# Reading substitutions in a minibinder against a DUF3145 domain-containing protein

The target is a DUF3145 domain-containing protein.

Target sequence: MSVPSRNERKGREAAGEGEPRPTLEVPVTTRGVLYVHSAPRALCPHVEWAVAGVLGVRVSLDWIRQPAAPGTWRAEFSWHGDPGTASRLASALRGWHLLRFEVTAEPCATAEGERYSSTPELGIFHAVTGIHGDILIPEDRLRAALARAAAGEADLAEEVAKLLGKPWDDELEPFRYAGEGAPVRWLHQVV

Starting binder sequence: DEREEFIEFLLKLADEEAFEAYEELMDKIREEAIRNGNFEEAQEKFRKAFNKMVESDEEVKEALQ

Backbone model:
Amino acid sequence: MSVPSRNERKGREAAGEGEPRPTLEVPVTTRGVLYVHSAPRALCPHVEWAVAGVLGVRVSLDWIRQPAAPGTWRAEFSWHGDPGTASRLASALRGWHLLRFEVTAEPCATAEGERYSSTPELGIFHAVTGIHGDILIPEDRLRAALARAAAGEADLAEEVAKLLGKPWDDELEPFRYAGEGAPVRWLHQVV
Amino acid sequence: DEREEFIEFLLKLADEEAFEAYEELMDKIREEAIRNGNFEEAQEKFRKAFNKMVESDEEVKEALQ
């Protein structure tokens, strides 16, 4: 069960005298952002360790207080990694109760963009995103929502709102804009 | 009781000196667990204990907002 790869474990080289040395290919990478919207302070080191474990490098996040939930802290961290990185970040963090976080990944040559949003009350939301950040809804999920509504098991408008991430957006909105050091009070003063 | 001690622990970390001591303690624990080859197990034990205290107590939830 061995598969040759660019990261070969001292694998065999093909014999090939007279050919130019192959150029190292850059692995396909994507980039994205981790937003920790609120974390109890006791968890800040554990979030850093979880992120470091996913990225394979030591990580220190710039924690600041979260005004929307006093006693909690927030951080924003831009990352680079392979296309599965956002999923692994979300998986590593979802096991901690009381975290509010989001992970976004940009599209790349081999993968679509993604968004993960997680809150204690709602759990995790995941969607594939288009090149402009729009949420893309797979048709099978839409068909399932229609079937539940037709069966009287759910309200269709609510099902569609969930597929679009609206309940998560509503809960996360105060956290997204508070505590950035941005002049939120300045904006209220000028409006 | 165990609940009061947990809440006091959480509130104490708002103090910068206490938090720095906590960070140093966590770093030492992490380094020892890595040397012993049980880092993931040690972190999982802390995660489960933390989640259990939070899930089972509304007062703890309120203290954390």
């Amino acid at each position: 069960m061995s598969v040759p790869s660019r990261n070969e474990r001292k694998g065999r080289e093909a014999a090939g005298e007279g050919e130019p040395r192959p150029t190292l290919e850059v692995p396909v990478t994507t980039r994205g952002v981790l937003y920790v919207h609120s974390a109890p302070r006791a968890l800040c080191p554990h979030v850093e360790w979880a992120v470091a474990g996913v990225l394979g490098v030591r990580v220190s996040l710039d924690w600041i207080r979260q005004p929307a939930a006093p006693g909690t802290w927030r951080a924003e961290f831009s990352w680079h990694g392979d296309p599965g990185t956002a999923s692994r970040l979300a998986s590593a963090l979802r096991g901690w109760h009381l975290l509010r976080f989001e992970v976004t990944a940009e599209p790349c040559a081999t993968a679509e963009g993604e968004r993960y949003s997680s809150t204690p009350e709602l759990g995790i939301f995941h969607a594939v995103t288009g090149i402009h950040g729009d949420i893309l809804i797979p048709e099978d999920r839409l068909r399932a929502a229609l079937a539940r509504a037709a069966a009287g098991e759910a309200d269709l408008a609510e099902e569609v709102a969930k597929l679009l991430g609206k309940p998560w957006d509503d809960e996360l909105e105060p956290f997204r804009y508070a505590g950035e050091g941005a002049p939120v009070r300045w904006l209220h003063q000028v409006v | 009781d165990e609940r009061e001690e947990f809440i006091e622990f959480l509130l104490k970390l708002a103090d910068e000196e206490a938090f720095e001591a906590y960070e140093e303690l966590m770093d030492k624990i992490r380094e020892e667990a890595i040397r012993n080859g049980n880092f993931e197990e040690a972190q999982e034990k802390f995660r489960k204990a933390f989640n259990k205290m939070v899930e089972s107590d509304e007062e703890v939830k309120e203290a954390l907002q």

Every structure and outcome here reflects a computer prediction of the interface, and none comes from a laboratory measurement.

## 1. Asn51 to Met

The Asn51 to Met variant is predicted to bind far less avidly than the incumbent, the best design so far and for now the starting binder. Asn51, on binder helix 3, hydrogen-bonds to the backbone of target loop residues Gly95 and His97 and rests against the latter. Methionine lacks an amide to make such bonds, which may be why the variant finds no reliable binding position.

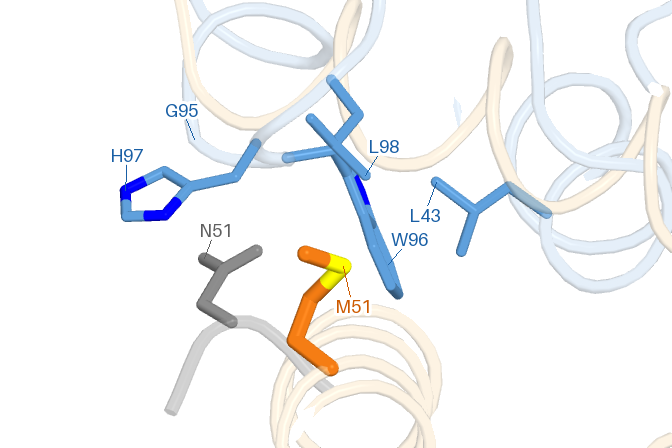
Binder Asn51 (gray) to Met (orange), with target residues including Gly95, Trp96 and His97 in blue. The close-ups each come from a single predicted structure, whose polar contacts are dashed; only those that persist from model to model count as bonds in the text.

## 2. Arg47 to Glu

The thing to know about Arg47 to Glu is that it is predicted to weaken the interaction greatly. Arg47, on binder helix 3, lies against target Gly95 and Trp96 and hydrogen-bonds to the glycine's backbone. With glutamate, the binder's placement becomes uncertain, perhaps because a carboxylate suits the loop's backbone carbonyls poorly. The incumbent stands.

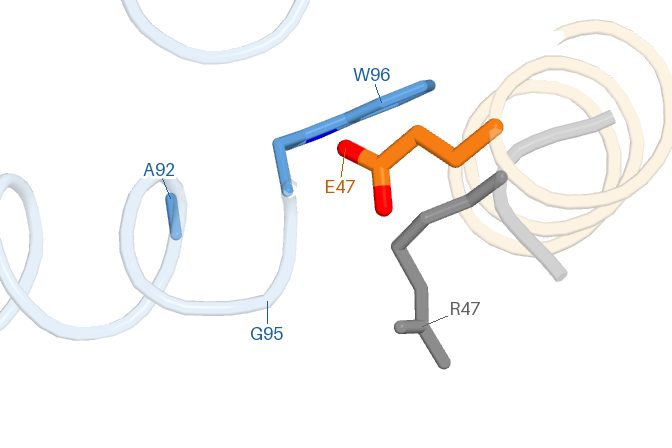
Binder Arg47 to Glu, beside target Ala92, Gly95 and Trp96.

## 3. Phe50 to Tyr

Phe50 to Tyr has no appreciable effect on predicted binding. From binder helix 3, phenylalanine contacts target Pro40, Leu43 and Trp96. Tyrosine keeps the last two and trades the proline for target His97, hydrogen-bonding to its backbone. Gain and loss seem to cancel, and Phe50 stays.

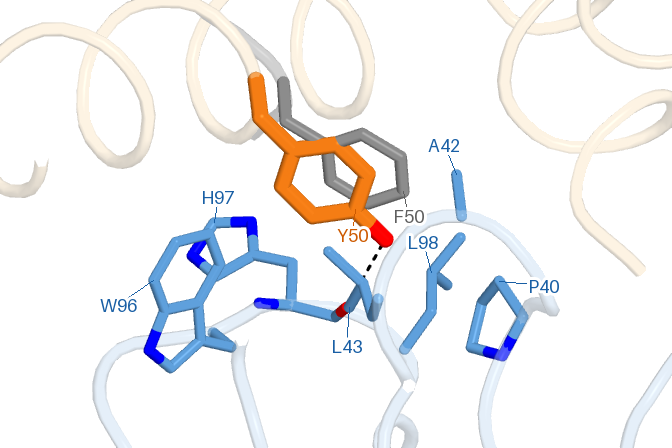
Binder Phe50 to Tyr, among target Pro40, Leu43, Trp96 and His97.

## 4. Gln43 to Arg

The Gln43 to Arg variant loses much of its predicted affinity and is dropped. Gln43, on binder helix 3, only grazes target His46, Trp49 and Trp96, yet arginine leaves no convincing complex. A longer, charged side chain may be hard to accommodate among these rings.

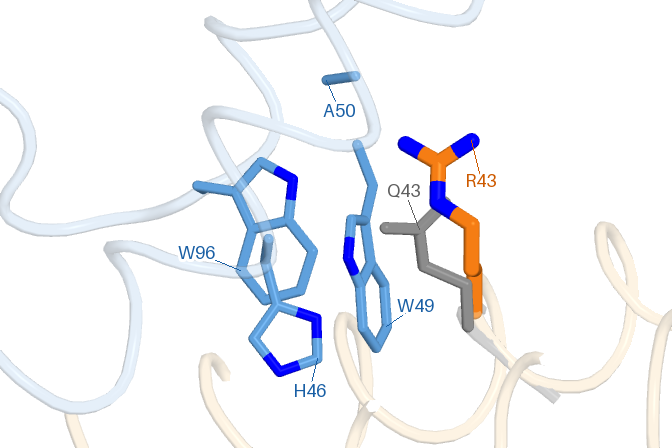
Binder Gln43 to Arg, with target His46, Trp49, Ala50 and Trp96.

## 5. Glu16 to Leu

The Glu16 to Leu variant is predicted to bind less avidly than the incumbent. Glu16, on binder helix 2, forms a salt bridge with target Arg41, whereas uncharged leucine finds no lasting partner.

The binder also shifts: its Arg3 reaches target Gly95 and Trp96, and its Phe6 meets target His46. Meanwhile binder Leu13 lets go of target Arg41 and Ala42, and binder Tyr22 loses its hydrogen bond to that alanine's backbone. The salt bridge appears to help hold the binder in register, and Glu16 is retained.

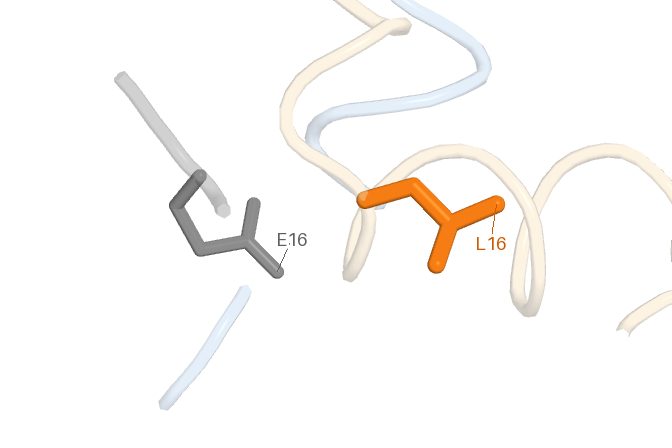
Binder Glu16 to Leu, with the earlier binder overlaid on the variant.

## 6. Asn51 to Tyr

Asn51 to Tyr is predicted to weaken the interaction severely, so the incumbent remains. Where the binder's asparagine bonds to the backbone of target Gly95 and His97, tyrosine yields no dependable arrangement. It can form hydrogen bonds, but its hydroxyl sits beyond a bulky ring, probably too far out to replace the amide.

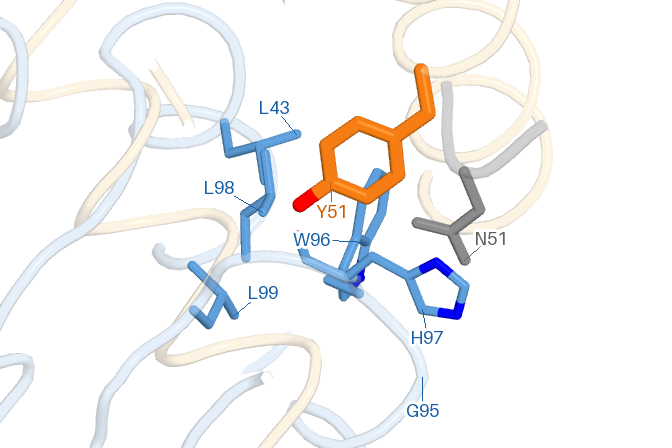
Binder Asn51 to Tyr, near target Leu43, Gly95, Trp96 and His97.

## 7. Arg47 to Lys

Arg47 to Lys is favorable for predicted binding, and this variant becomes the incumbent. Lysine stays against target Trp96 but hydrogen-bonds to the backbone of target Arg94 instead of Gly95. Binder Asn51 gains contact with target Trp96, while binder Leu64 leaves target Pro40. A slimmer side chain may let helix 3 settle more comfortably against the target loop.

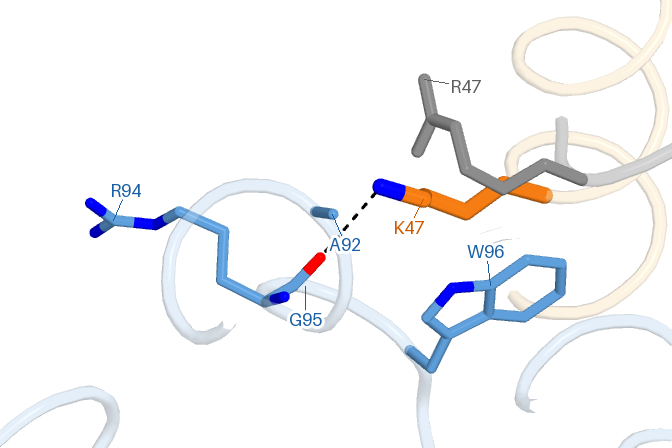
Binder Arg47 to Lys, beside target Arg94, Gly95 and Trp96.

## 8. Met26 to Phe

The Met26 to Phe variant suffers a large loss of predicted affinity against the Lys47 incumbent. Met26, on binder helix 2, leans on target Trp49; with phenylalanine, the binder cannot be placed with confidence. Both are hydrophobic, so shape is the likelier problem: a rigid ring may not fit where a flexible chain does. Met26 stays.

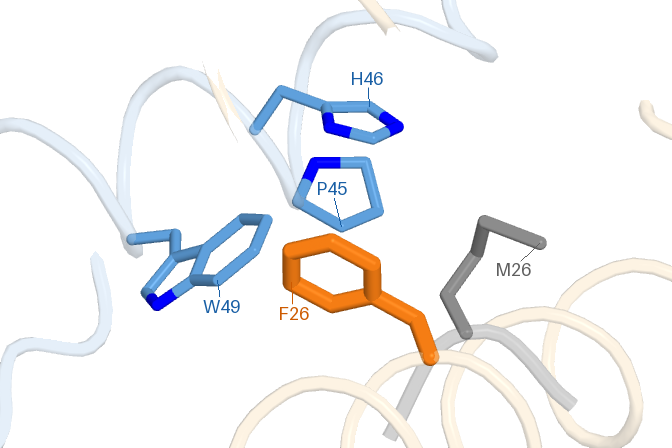
Binder Met26 to Phe, with target Pro45, His46 and Trp49.

## 9. Gln43 to Arg, alongside Lys47

With Lys47 present, the Gln43 to Arg variant is again expected to bind far less avidly than the incumbent, and is discarded. The binder's glutamine now brushes only target His46 and Trp49, and arginine once more leaves the complex ill defined. Light contact, it seems, need not mean spare room.

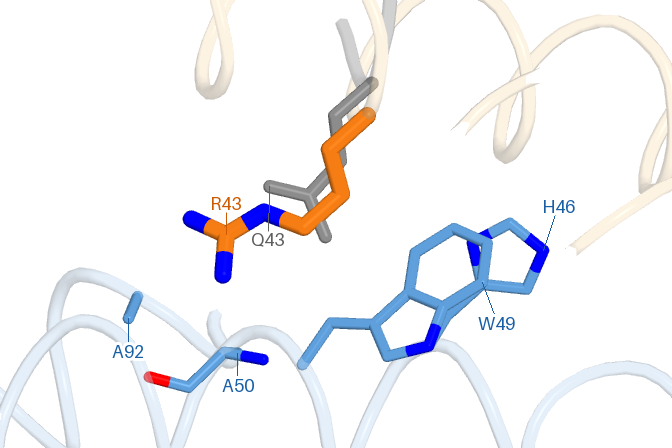
Binder Gln43 to Arg, near target His46, Trp49, Ala50 and Ala92.

## 10. Phe39 to Ala

The thing to know about Phe39 to Ala is that it strengthens the modelled interaction. Phe39, on binder helix 3, presses against target Trp49, which alanine only skims. Binder Ala42 now meets that tryptophan, and binder Met26 moves from it to target Pro45 and His46. Binder Phe46 loses target Trp96, and binder Ala14 loses a backbone hydrogen bond to target Arg41.

Removing the ring may let its neighbors fit the target helix better, though these mixed changes do not settle the cause. The new incumbent carries Ala39 and Lys47.

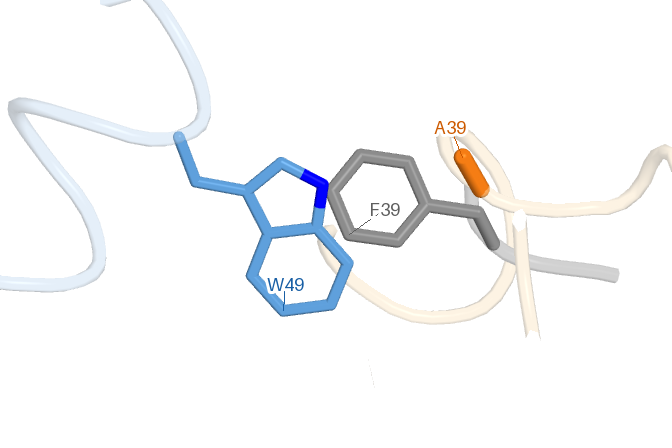
Binder Phe39 to Ala, beside target Trp49.

## 11. Leu13 to Ile

Leu13 to Ile is predicted to be unfavorable and is not kept. At this site on binder helix 1, both residues make a backbone hydrogen bond to target Arg41 and touch target Ala42. Isoleucine adds packing against the arginine, and binder Phe50 gains target His97. These contacts do not explain the decline.

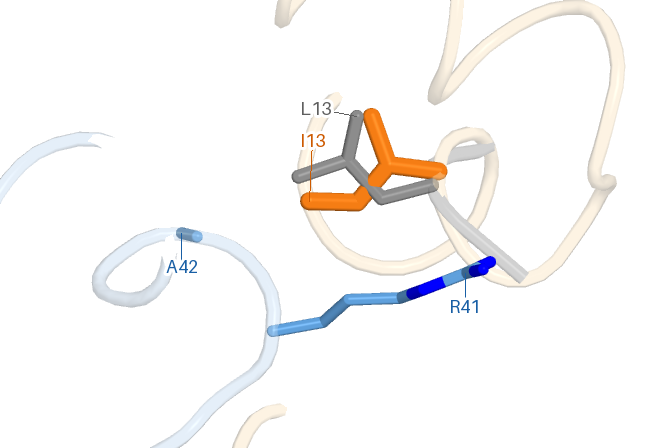
Binder Leu13 to Ile, with target Arg41 and Ala42.

## 12. Phe46 to Ile

The Phe46 to Ile variant roughly keeps its predicted affinity. From binder helix 3, either side chain sits against target His46 and Trp49, suggesting that hydrophobic bulk can serve without a ring. Binder Gln43 loses target Ala50 and binder Asn51 loses target Trp96, at no evident net cost. The incumbent keeps Phe46.

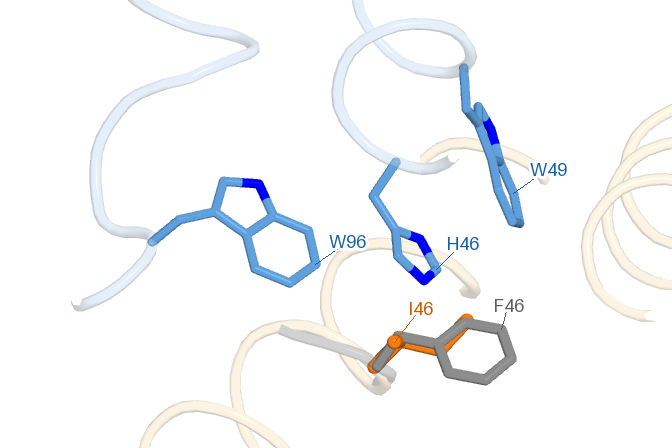
Binder Phe46 to Ile, among target His46, Trp49 and Trp96.

## 13. Lys47 to Ala

The Lys47 to Ala variant is predicted to bind more avidly than the incumbent. Alanine gives up lysine's hydrogen bond to the backbone of target Arg94 and its contact with target Gly95, but still touches target Trp96. Binder Met26 regains target Trp49, and binder Phe46 regains target Trp96. Binder Asn51 loses the latter, and binder Val54 and Glu55 stop resting against target His97.

Position 47 thus appears to need neither a positive charge nor a side-chain hydrogen bond; a small residue may help its neighbors pack. Ala47 joins Ala39 in the incumbent.

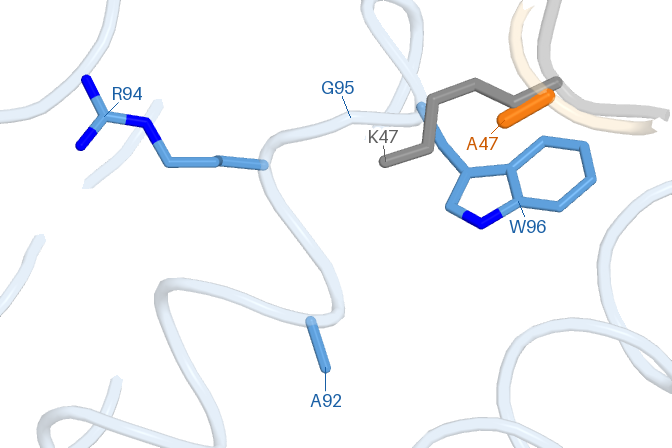
Binder Lys47 to Ala, beside target Arg94, Gly95 and Trp96.

## 14. Ala42 to Val

Ala42 to Val leaves the predicted strength of the interaction about the same. On binder helix 3, valine turns a glancing contact with target Trp49 into a firm one. Binder Phe50 gains target Leu98 and binder Leu64 regains target Pro40, but binder Met26 loses target His46 and Trp49. The packing seems merely redistributed, and Ala42 stays.

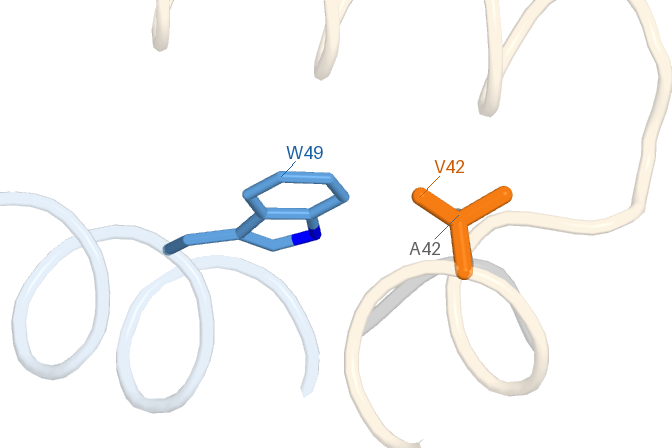
Binder Ala42 to Val, next to target Trp49.

## 15. Asn51 to Ser

Asn51 to Ser is predicted to be strongly unfavorable, leaving the incumbent unchanged. The variant has no well-defined binding mode. Serine is polar, but is probably too short to bridge the backbone of target Gly95 and His97 as the binder's asparagine does.

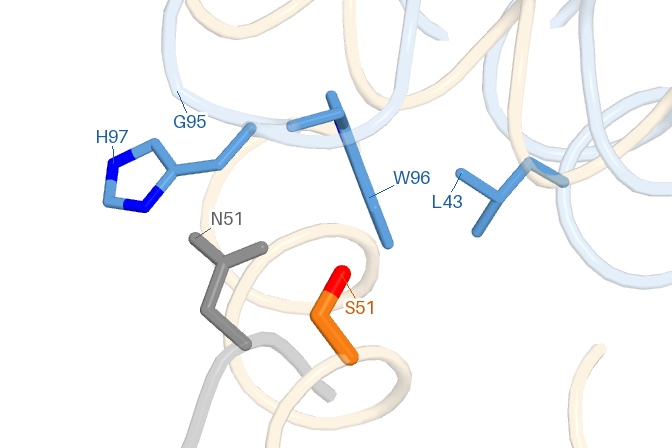
Binder Asn51 to Ser, near target Gly95, Trp96 and His97.

## What the target asks of a binder

The best design overall is variant 13, which differs from the start by Phe39 to Ala and Arg47 to Ala. It is predicted to bind far better than the starting binder, through a confidently modelled interface.

Final sequence: DEREEFIEFLLKLADEEAFEAYEELMDKIREEAIRNGNAEEAQEKFAKAFNKMVESDEEVKEALQ

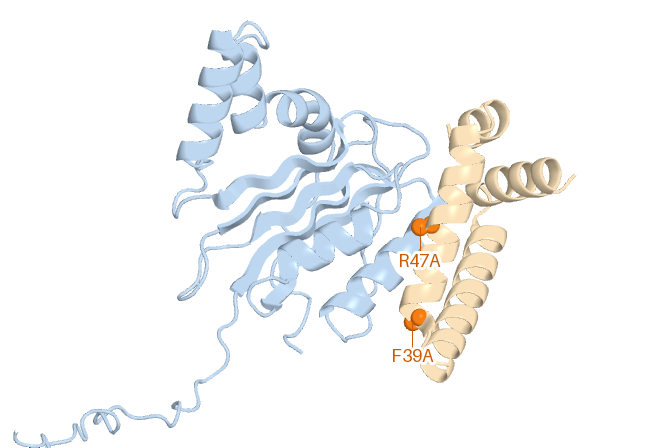
The final complex, with the target in pale blue, the binder in pale orange and the side chains of binder Ala39 and Ala47 as orange spheres.

The predictions favor two polar anchors on the binder: an acidic Glu16 paired with target Arg41, and the amide of Asn51 bonded to the backbone of target Gly95 and His97. Methionine, tyrosine and serine are all predicted to fall far short of that asparagine.

Much of the remaining interface is hydrophobic. Binder Leu13, Phe19, Tyr22 and a flexible Met26 cover the target helix from Arg41 to Trp49. Binder Phe46 spans target Trp49 and Trp96, and binder Phe50 meets target Leu43 and Trp96. Isoleucine at binder position 46 and tyrosine at 50 each look tolerable in the design tested.

At binder positions 39 and 47, beside the target's tryptophans, the predictions favor a small alanine, even at the price of direct contacts. They disfavor glutamate at binder position 47, arginine at 43, phenylalanine at 26 and, less severely, leucine at 16 and isoleucine at 13.